# Swapping residues in a minibinder against a Pedobacter sigma factor

An arginine stands out at this site, a positive charge beside a patch of greasy side chains. It belongs to the target, an ECF-subfamily RNA polymerase sigma-70 factor from Pedobacter. Nothing here is measured: structures and outcomes alike are computer predictions.

Target: MVLRPFYSDGDLLQKIATGDEHAFSLFYYKYNKTVFLFAYRILDDELHAEELMQEVMLKVWMLGDELSNVNNIESYMRVMCRNRCYNKLRQLRREAGKNREATLGWRDESNETEETILLNEAKGLYEKAIAKLPAQQREVYNLCQIQGLKYEEAAKQLNISVLTVQSYMKIALKSVRNTMRNHGGIAAILITLKLF

Starting binder: RRRRRRRSSSDDDDNLRAAFSIFLVFSDEFGPRDRAMAILFLIRVAEKHGVPVNVPELIPIARGDPSDFRSLLRFLLRRI

Predicted starting complex, target first:
Amino acid sequence: MVLRPFYSDGDLLQKIATGDEHAFSLFYYKYNKTVFLFAYRILDDELHAEELMQEVMLKVWMLGDELSNVNNIESYMRVMCRNRCYNKLRQLRREAGKNREATLGWRDESNETEETILLNEAKGLYEKAIAKLPAQQREVYNLCQIQGLKYEEAAKQLNISVLTVQSYMKIALKSVRNTMRNHGGIAAILITLKLF
Amino acid sequence: RRRRRRRSSSDDDDNLRAAFSIFLVFSDEFGPRDRAMAILFLIRVAEKHGVPVNVPELIPIARGDPSDFRSLLRFLLRRI
């Protein structure tokens, strides 16, 4: 009655990458208690350990293919779990001290400050890229890209052809992407995502 | 009082709008891993603002049609 995985962890992770929910259930069953115990040993708190275990499993589900070549997935999850646990302990200790210290809403996460700086730089590049668009292209961009109007709807609203809308969108998106790549904007986005 | 640096909703909202807009510009170039990372970022943001998230409902968006991911981003942009 226990599922017998004749699949290696790499095989399971490849199947998970294709959206195979049964493979994820096998992987979850195999590791959920192990990851929970890693977290519980550090946190000494059942609810927080459960939350951390679930977060680790979510990362596996979302990143399966990227992890299929990891030599030892258990060791990888242990390191991720440990790092998250220590960050959680720092958070909990700051909150316990908060009742004694009247902080003015000051955040206790230093990595958040670095993420904010990188995001502000990317925001500046994005705003410059939008400002460089010719007015007609910027109007089409706002209607279609931001507001989500279909090209036909934007064409009617702007009294231009659907082909013109298509052309303006293609040119506008290419211009914004190129501006941001040339000034490192995509690198800032990736750094922000990876620091998560 | 010297610290003017506060986590005002206006500053946070501007940063969130920028993040969602940038993800939207590059969404056609995002693979499933990029979308997964963006979704994990969105979950962290939702927790910060006290918005409950249903993680299993978000997983298909990371691995599915990029149009679903773009729709999620536009939905979030309108709410802030």

The 80-residue binder meets the target mainly through its first three helices. All swaps are in the binder, and each mutant is built on and compared with the template, the best design so far.

## Leucine 16 to isoleucine, alanine 18 to threonine, proline 60 to leucine

This mutant seems, by prediction, to bind less strongly than the template. Only Ala18 has a steady contact beforehand, with target Lys123. Threonine may fit that helical position poorly, but the mutant cannot be placed reliably, so the cause stays open.

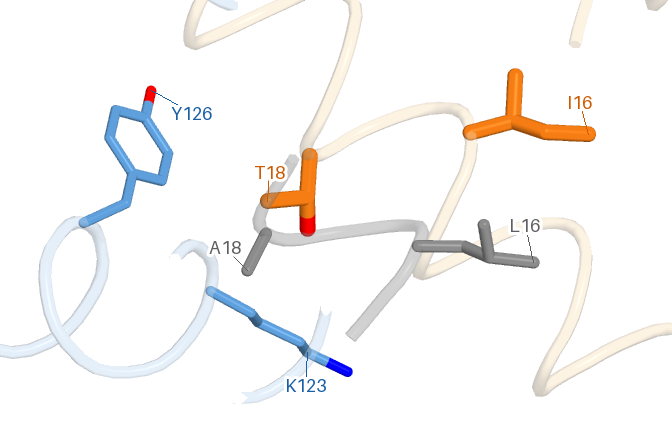
Alanine 18 to threonine and leucine 16 to isoleucine near target Lys123 and Tyr126, with old side chains gray, new ones orange and target residues blue. The close-ups each come from a single predicted structure, whose polar contacts are dashed; the text follows the consensus of the predictions, so the two can differ.

## Leucine 24 to alanine, phenylalanine 26 to asparagine, isoleucine 39 to lysine

This binder is predicted to underperform the template badly, and its position is uncertain. In helix 1 of the template, Leu24 meets target Gln145, while Phe26 nestles among target Arg177, Met180, Ile186 and Ile189. A small polar asparagine probably cannot fill that oily space. Ile39 has no lasting contact.

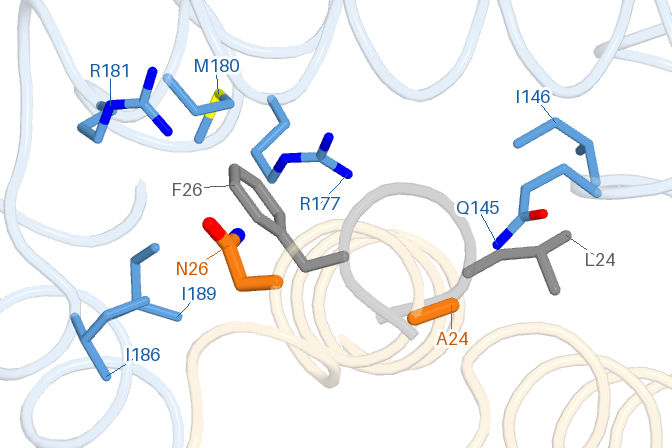
Phenylalanine 26 to asparagine and leucine 24 to alanine, with target Gln145, Arg177, Met180, Ile186 and Ile189.

## Arginine 7 to serine, phenylalanine 23 to leucine

Against the template, this mutant roughly ties on predicted affinity. Loop position 7 has no steady partner either way. Leu23 gives up the ring's contacts with target Ile189 and Leu193 and the binder shifts, so the ring appears dispensable. The template stays.

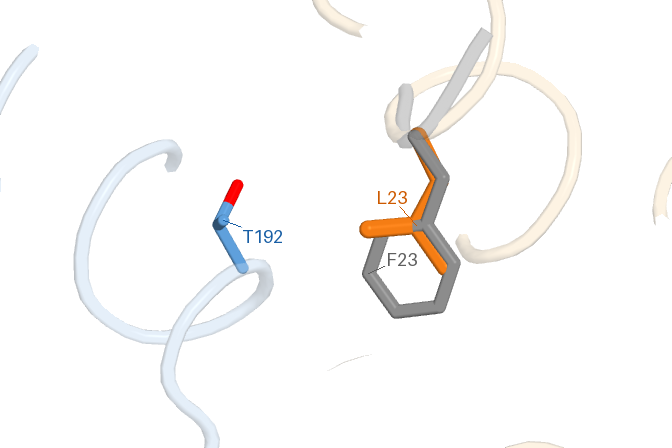
Phenylalanine 23 to leucine near target Thr192, with the old binder overlaid on the new pose.

## Leucine 40 to tyrosine, isoleucine 59 to lysine, alanine 62 to glycine, arginine 63 to isoleucine

With these swaps, predicted affinity falls, and no dependable complex emerges. In the template, Leu40 touches target Leu58 and Lys59, Ile59 touches target Leu58 and Trp61, and Arg63 hydrogen-bonds to the backbone of target Ala17. Lysine puts charge on a greasy spot, isoleucine cannot make arginine's bond, and glycine may loosen helix 3. Any could contribute.

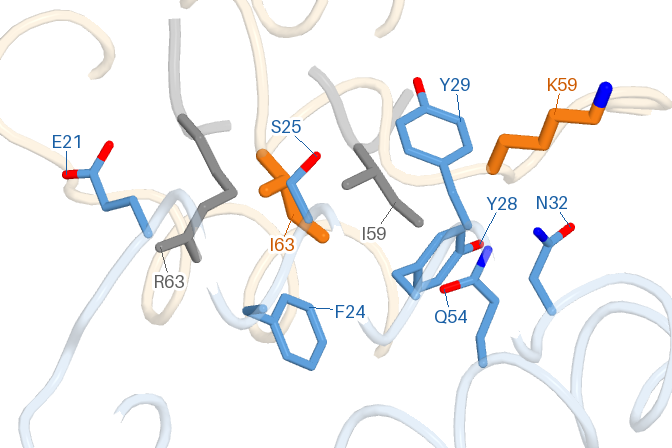
Arginine 63 to isoleucine and isoleucine 59 to lysine, with target Glu21, Phe24, Tyr28 and Gln54.

## Aspartate 14 to tyrosine, glutamate 29 to glycine, leucine 40 to isoleucine

Modelling suggests much weaker binding than the template's, with no trustworthy placement. Glycine removes Glu29's salt bridges to target Arg177 and Arg181, a plausible cause. Branched isoleucine may also fit less well against target Leu58, whereas Asp14 only grazes target Lys123.

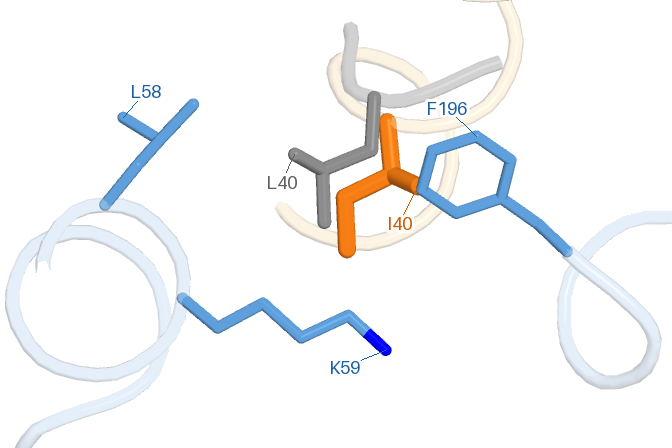
Leucine 40 to isoleucine near target Leu58, Lys59 and Phe196, with the mutant overlaid on the earlier pose.

## Phenylalanine 23 to leucine, aspartate 34 to glutamate, glutamate 47 to arginine, proline 56 to valine

This binder is predicted to outperform the template, and replaces it. Two positions gain steady partners as the binder shifts: Arg47 in helix 2 forms a salt bridge with target Glu50, and Val56 in helix 3 settles against target Phe24, Ser25 and Tyr28. The longer Glu34 reaches target Leu190, and Leu23 retains target Leu193. Matching charge and covering aromatic rings both make sense, though neither is tested alone.

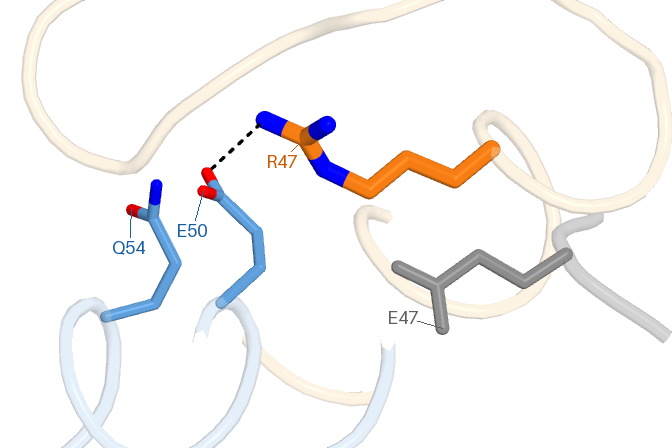
Glutamate 47 to arginine, with target Glu50 and Gln54.

## Glutamate 34 to alanine, leucine 77 to isoleucine, arginine 78 to lysine

This mutant loses to the template on computed affinity. Ala34 falls short of target Leu190. In helix 4, Lys78 drops arginine's hydrogen bond to the backbone of target Gln147, and Ile77 loses a faint touch on target Ile146. Side-chain reach may matter at these edges.

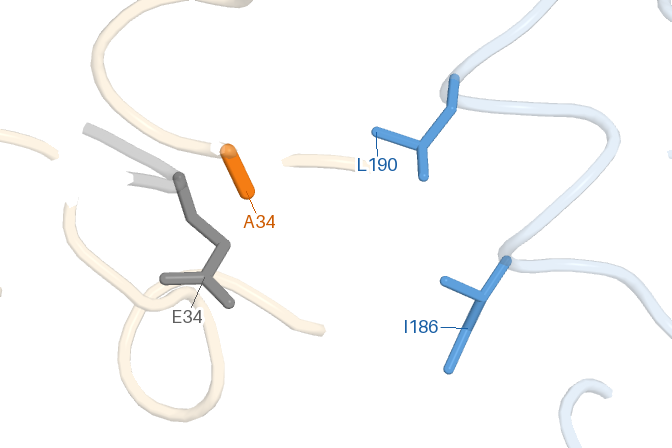
Glutamate 34 to alanine, with target Ile186 and Leu190.

## Alanine 18 to proline, serine 21 to alanine, arginine 44 to proline

With these swaps, expected affinity falls steeply. Positions 18 and 21 still touch target Lys123 and Tyr126, but Pro44 loses the salt bridge to target Glu51 and the contact with target Phe196. Both prolines also land in helices, where their missing backbone NH probably causes strain.

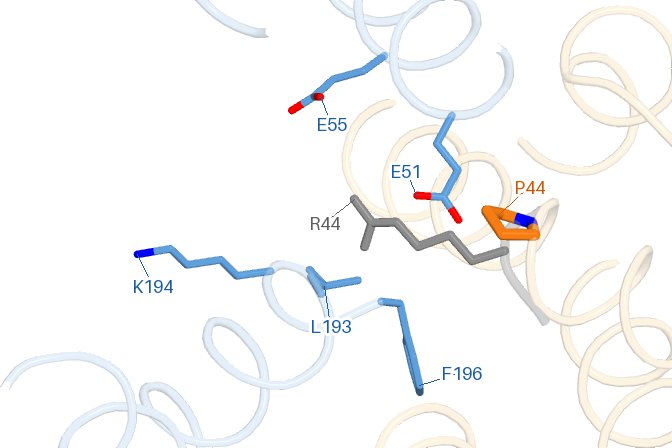
Arginine 44 to proline, with target Glu51, Leu193 and Phe196.

## Isoleucine 59 to methionine, proline 60 to leucine

This mutant looks set to bind far more strongly in the model, and becomes the template. Met59 still touches target Phe24 and Leu58, adds target Tyr28, Gln54 and Met57, and hydrogen-bonds through the backbone to target Trp61. Leu60 extends proline's contact with target Glu21 to Phe24 and Trp61. Longer hydrophobic side chains apparently fill this aromatic patch better. Leu60 also appears in the first, weaker mutant, so context seems to matter.

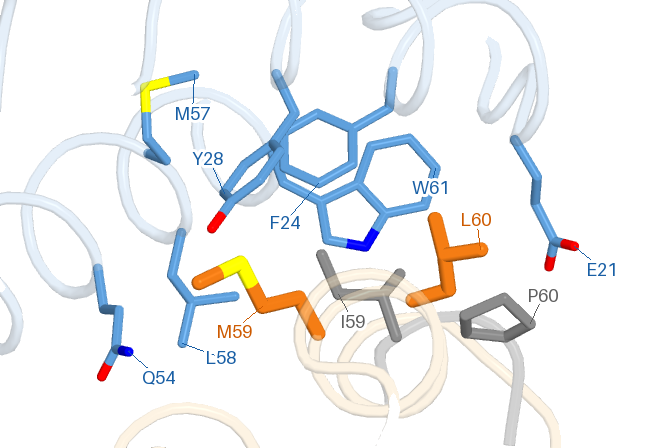
Isoleucine 59 to methionine and proline 60 to leucine, with target Glu21, Phe24, Tyr28, Leu58 and Trp61.

## Proline 32 to glutamate, alanine 36 to arginine, arginine 44 to aspartate

This binder is predicted to fall far short of the template, and it shifts on the target. Asp44 loses arginine's contact and backbone hydrogen bond with target Phe196. Arg36 keeps target Met62 but loses Leu58, perhaps being too bulky and polar there. Glu32 gives up only a marginal touch on target Met62.

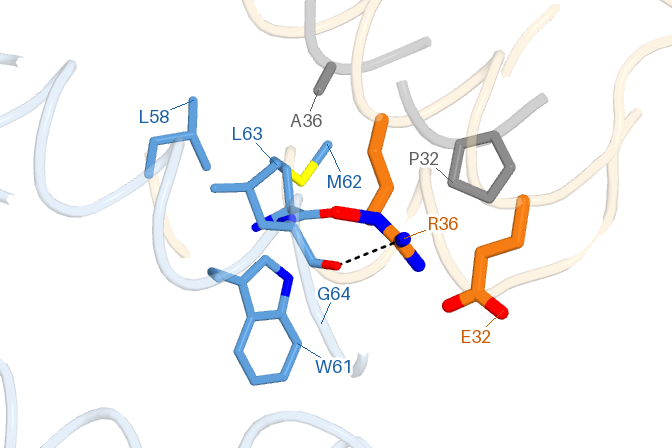
Alanine 36 to arginine and proline 32 to glutamate, with target Leu58, Trp61 and Met62.

## Serine 21 to leucine, methionine 59 to isoleucine, arginine 63 to phenylalanine

Against the template, this mutant loses heavily on predicted affinity. It docks differently, with Ile59 and Phe63 over by target Ile189, Arg177 and Met180, and Leu21 away from target Tyr126. Phenylalanine cannot reproduce Arg63's hydrogen bonds to the backbone of target Ile16, Ala17 and Trp61. Losing these along with methionine's reach may unseat helix 3.

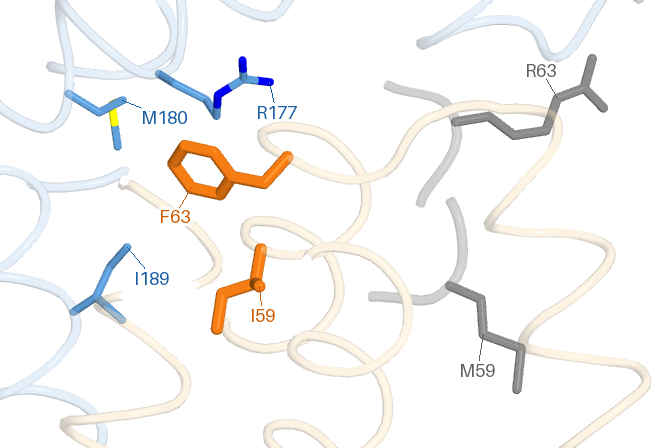
Arginine 63 to phenylalanine and methionine 59 to isoleucine near target Arg177, Met180 and Ile189, with the old binder overlaid on the new pose.

## Glutamate 29 to arginine, phenylalanine 30 to asparagine, leucine 40 to arginine, alanine 62 to glutamate

With these swaps, modelled affinity plunges and the pose is unreliable. Arg29 would bring positive charge toward target Arg177 and Arg181. The other swaps put polar groups where the template has nonpolar contacts: Phe30 with target Ile186, Leu40 with target Leu58, and Ala62 with target Met62.

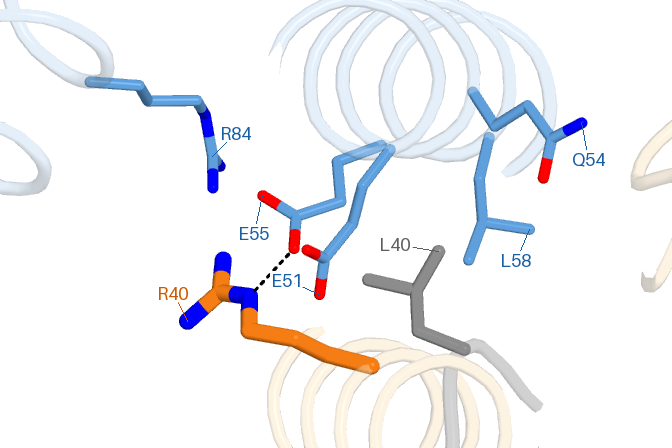
Leucine 40 to arginine, with target Glu51, Gln54, Glu55, Leu58 and Arg84.

## Glutamate 29 to aspartate, leucine 40 to arginine, valine 56 to arginine

The prediction is that this mutant binds much less strongly than the template. Asp29 keeps its salt bridge to target Arg181 but loses Arg177, presumably for lack of length. Arg40 retains target Leu58 without Gln54 and Glu55, and Arg56 abandons valine's contacts with target Phe24, Ser25, Tyr28 and Tyr29.

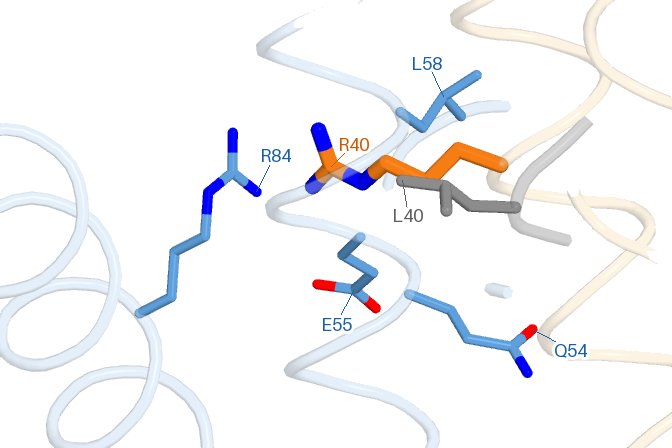
Leucine 40 to arginine, with target Gln54, Glu55, Leu58 and Arg84.

## Leucine 16 to isoleucine, alanine 19 to isoleucine, arginine 33 to glutamate

This binder is expected to outdo the template, and takes its place. Ala19 only brushes target Leu193 and Phe196, whereas Ile19 fits among target Leu119, Ile189 and Phe196. Filling that hydrophobic gap is the likeliest explanation, since position 16 simply stays on target Phe196 and position 33 still skims target Met62.

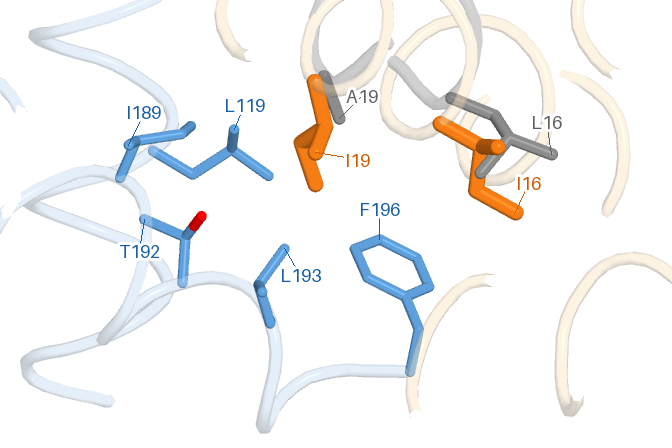
Alanine 19 to isoleucine and leucine 16 to isoleucine, with target Leu119, Ile189 and Phe196.

## Isoleucine 22 to alanine, glutamate 29 to arginine, phenylalanine 41 to isoleucine

This mutant trails the template on predicted affinity. Ile22 contacts target Ala122, Tyr126, Met180 and Ile189, while alanine hardly reaches Tyr126 and Met180. Arg29 trades two salt bridges for a like charge beside target Arg177. Ile41 keeps target Leu193 and Phe196, so the other two swaps look more suspect.

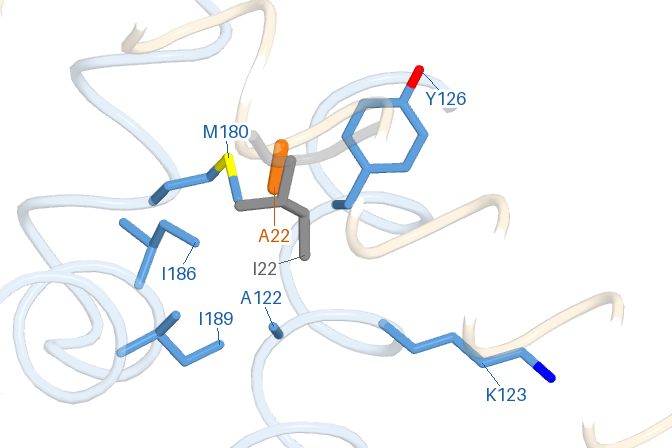
Isoleucine 22 to alanine, with target Ala122, Tyr126, Met180 and Ile189.

## What the target wants from a binder

The best design is the template that introduces Ile19. It has a confidently modelled interface and is predicted to bind far better than the start.

Final binder: RRRRRRRSSSDDDDNIRAIFSILLVFSDEFGPEERAMAILFLIRVARKHGVPVNVVELMLIARGDPSDFRSLLRFLLRRI

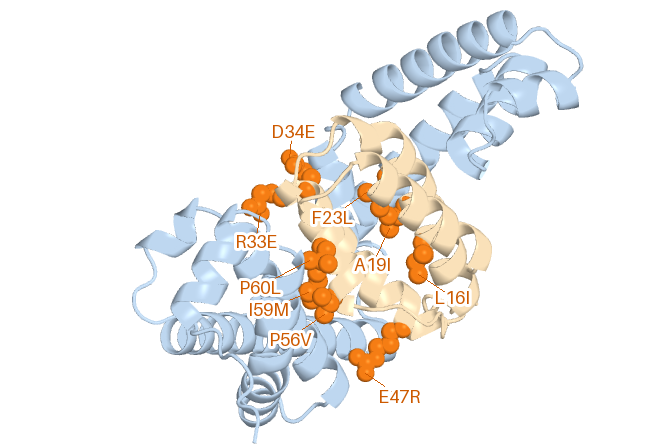
The final complex, with the target pale blue, the binder pale orange and side chains changed from the start as orange spheres.

The predictions favor covering two hydrophobic patches. Binder Ile19, Ile22 and Phe26 fill the one around target Met180 and Ile189. Binder Val56, Met59 and Leu60 cover the one around target Phe24, Tyr28 and Trp61, with Leu40 on target Leu58.

Around these patches, they favor long charged side chains on the binder: Glu29 for target Arg177 and Arg181, Arg47 for target Glu50, and Arg44, Arg63 and Arg78 for backbone hydrogen bonds.

They disfavor shortening or reversing the charge at binder position 29, shrinking 22 or 26, charging 36, 40, 56 or 59, and adding prolines within helices. Since every mutant combines swaps, each single-position preference remains an inference.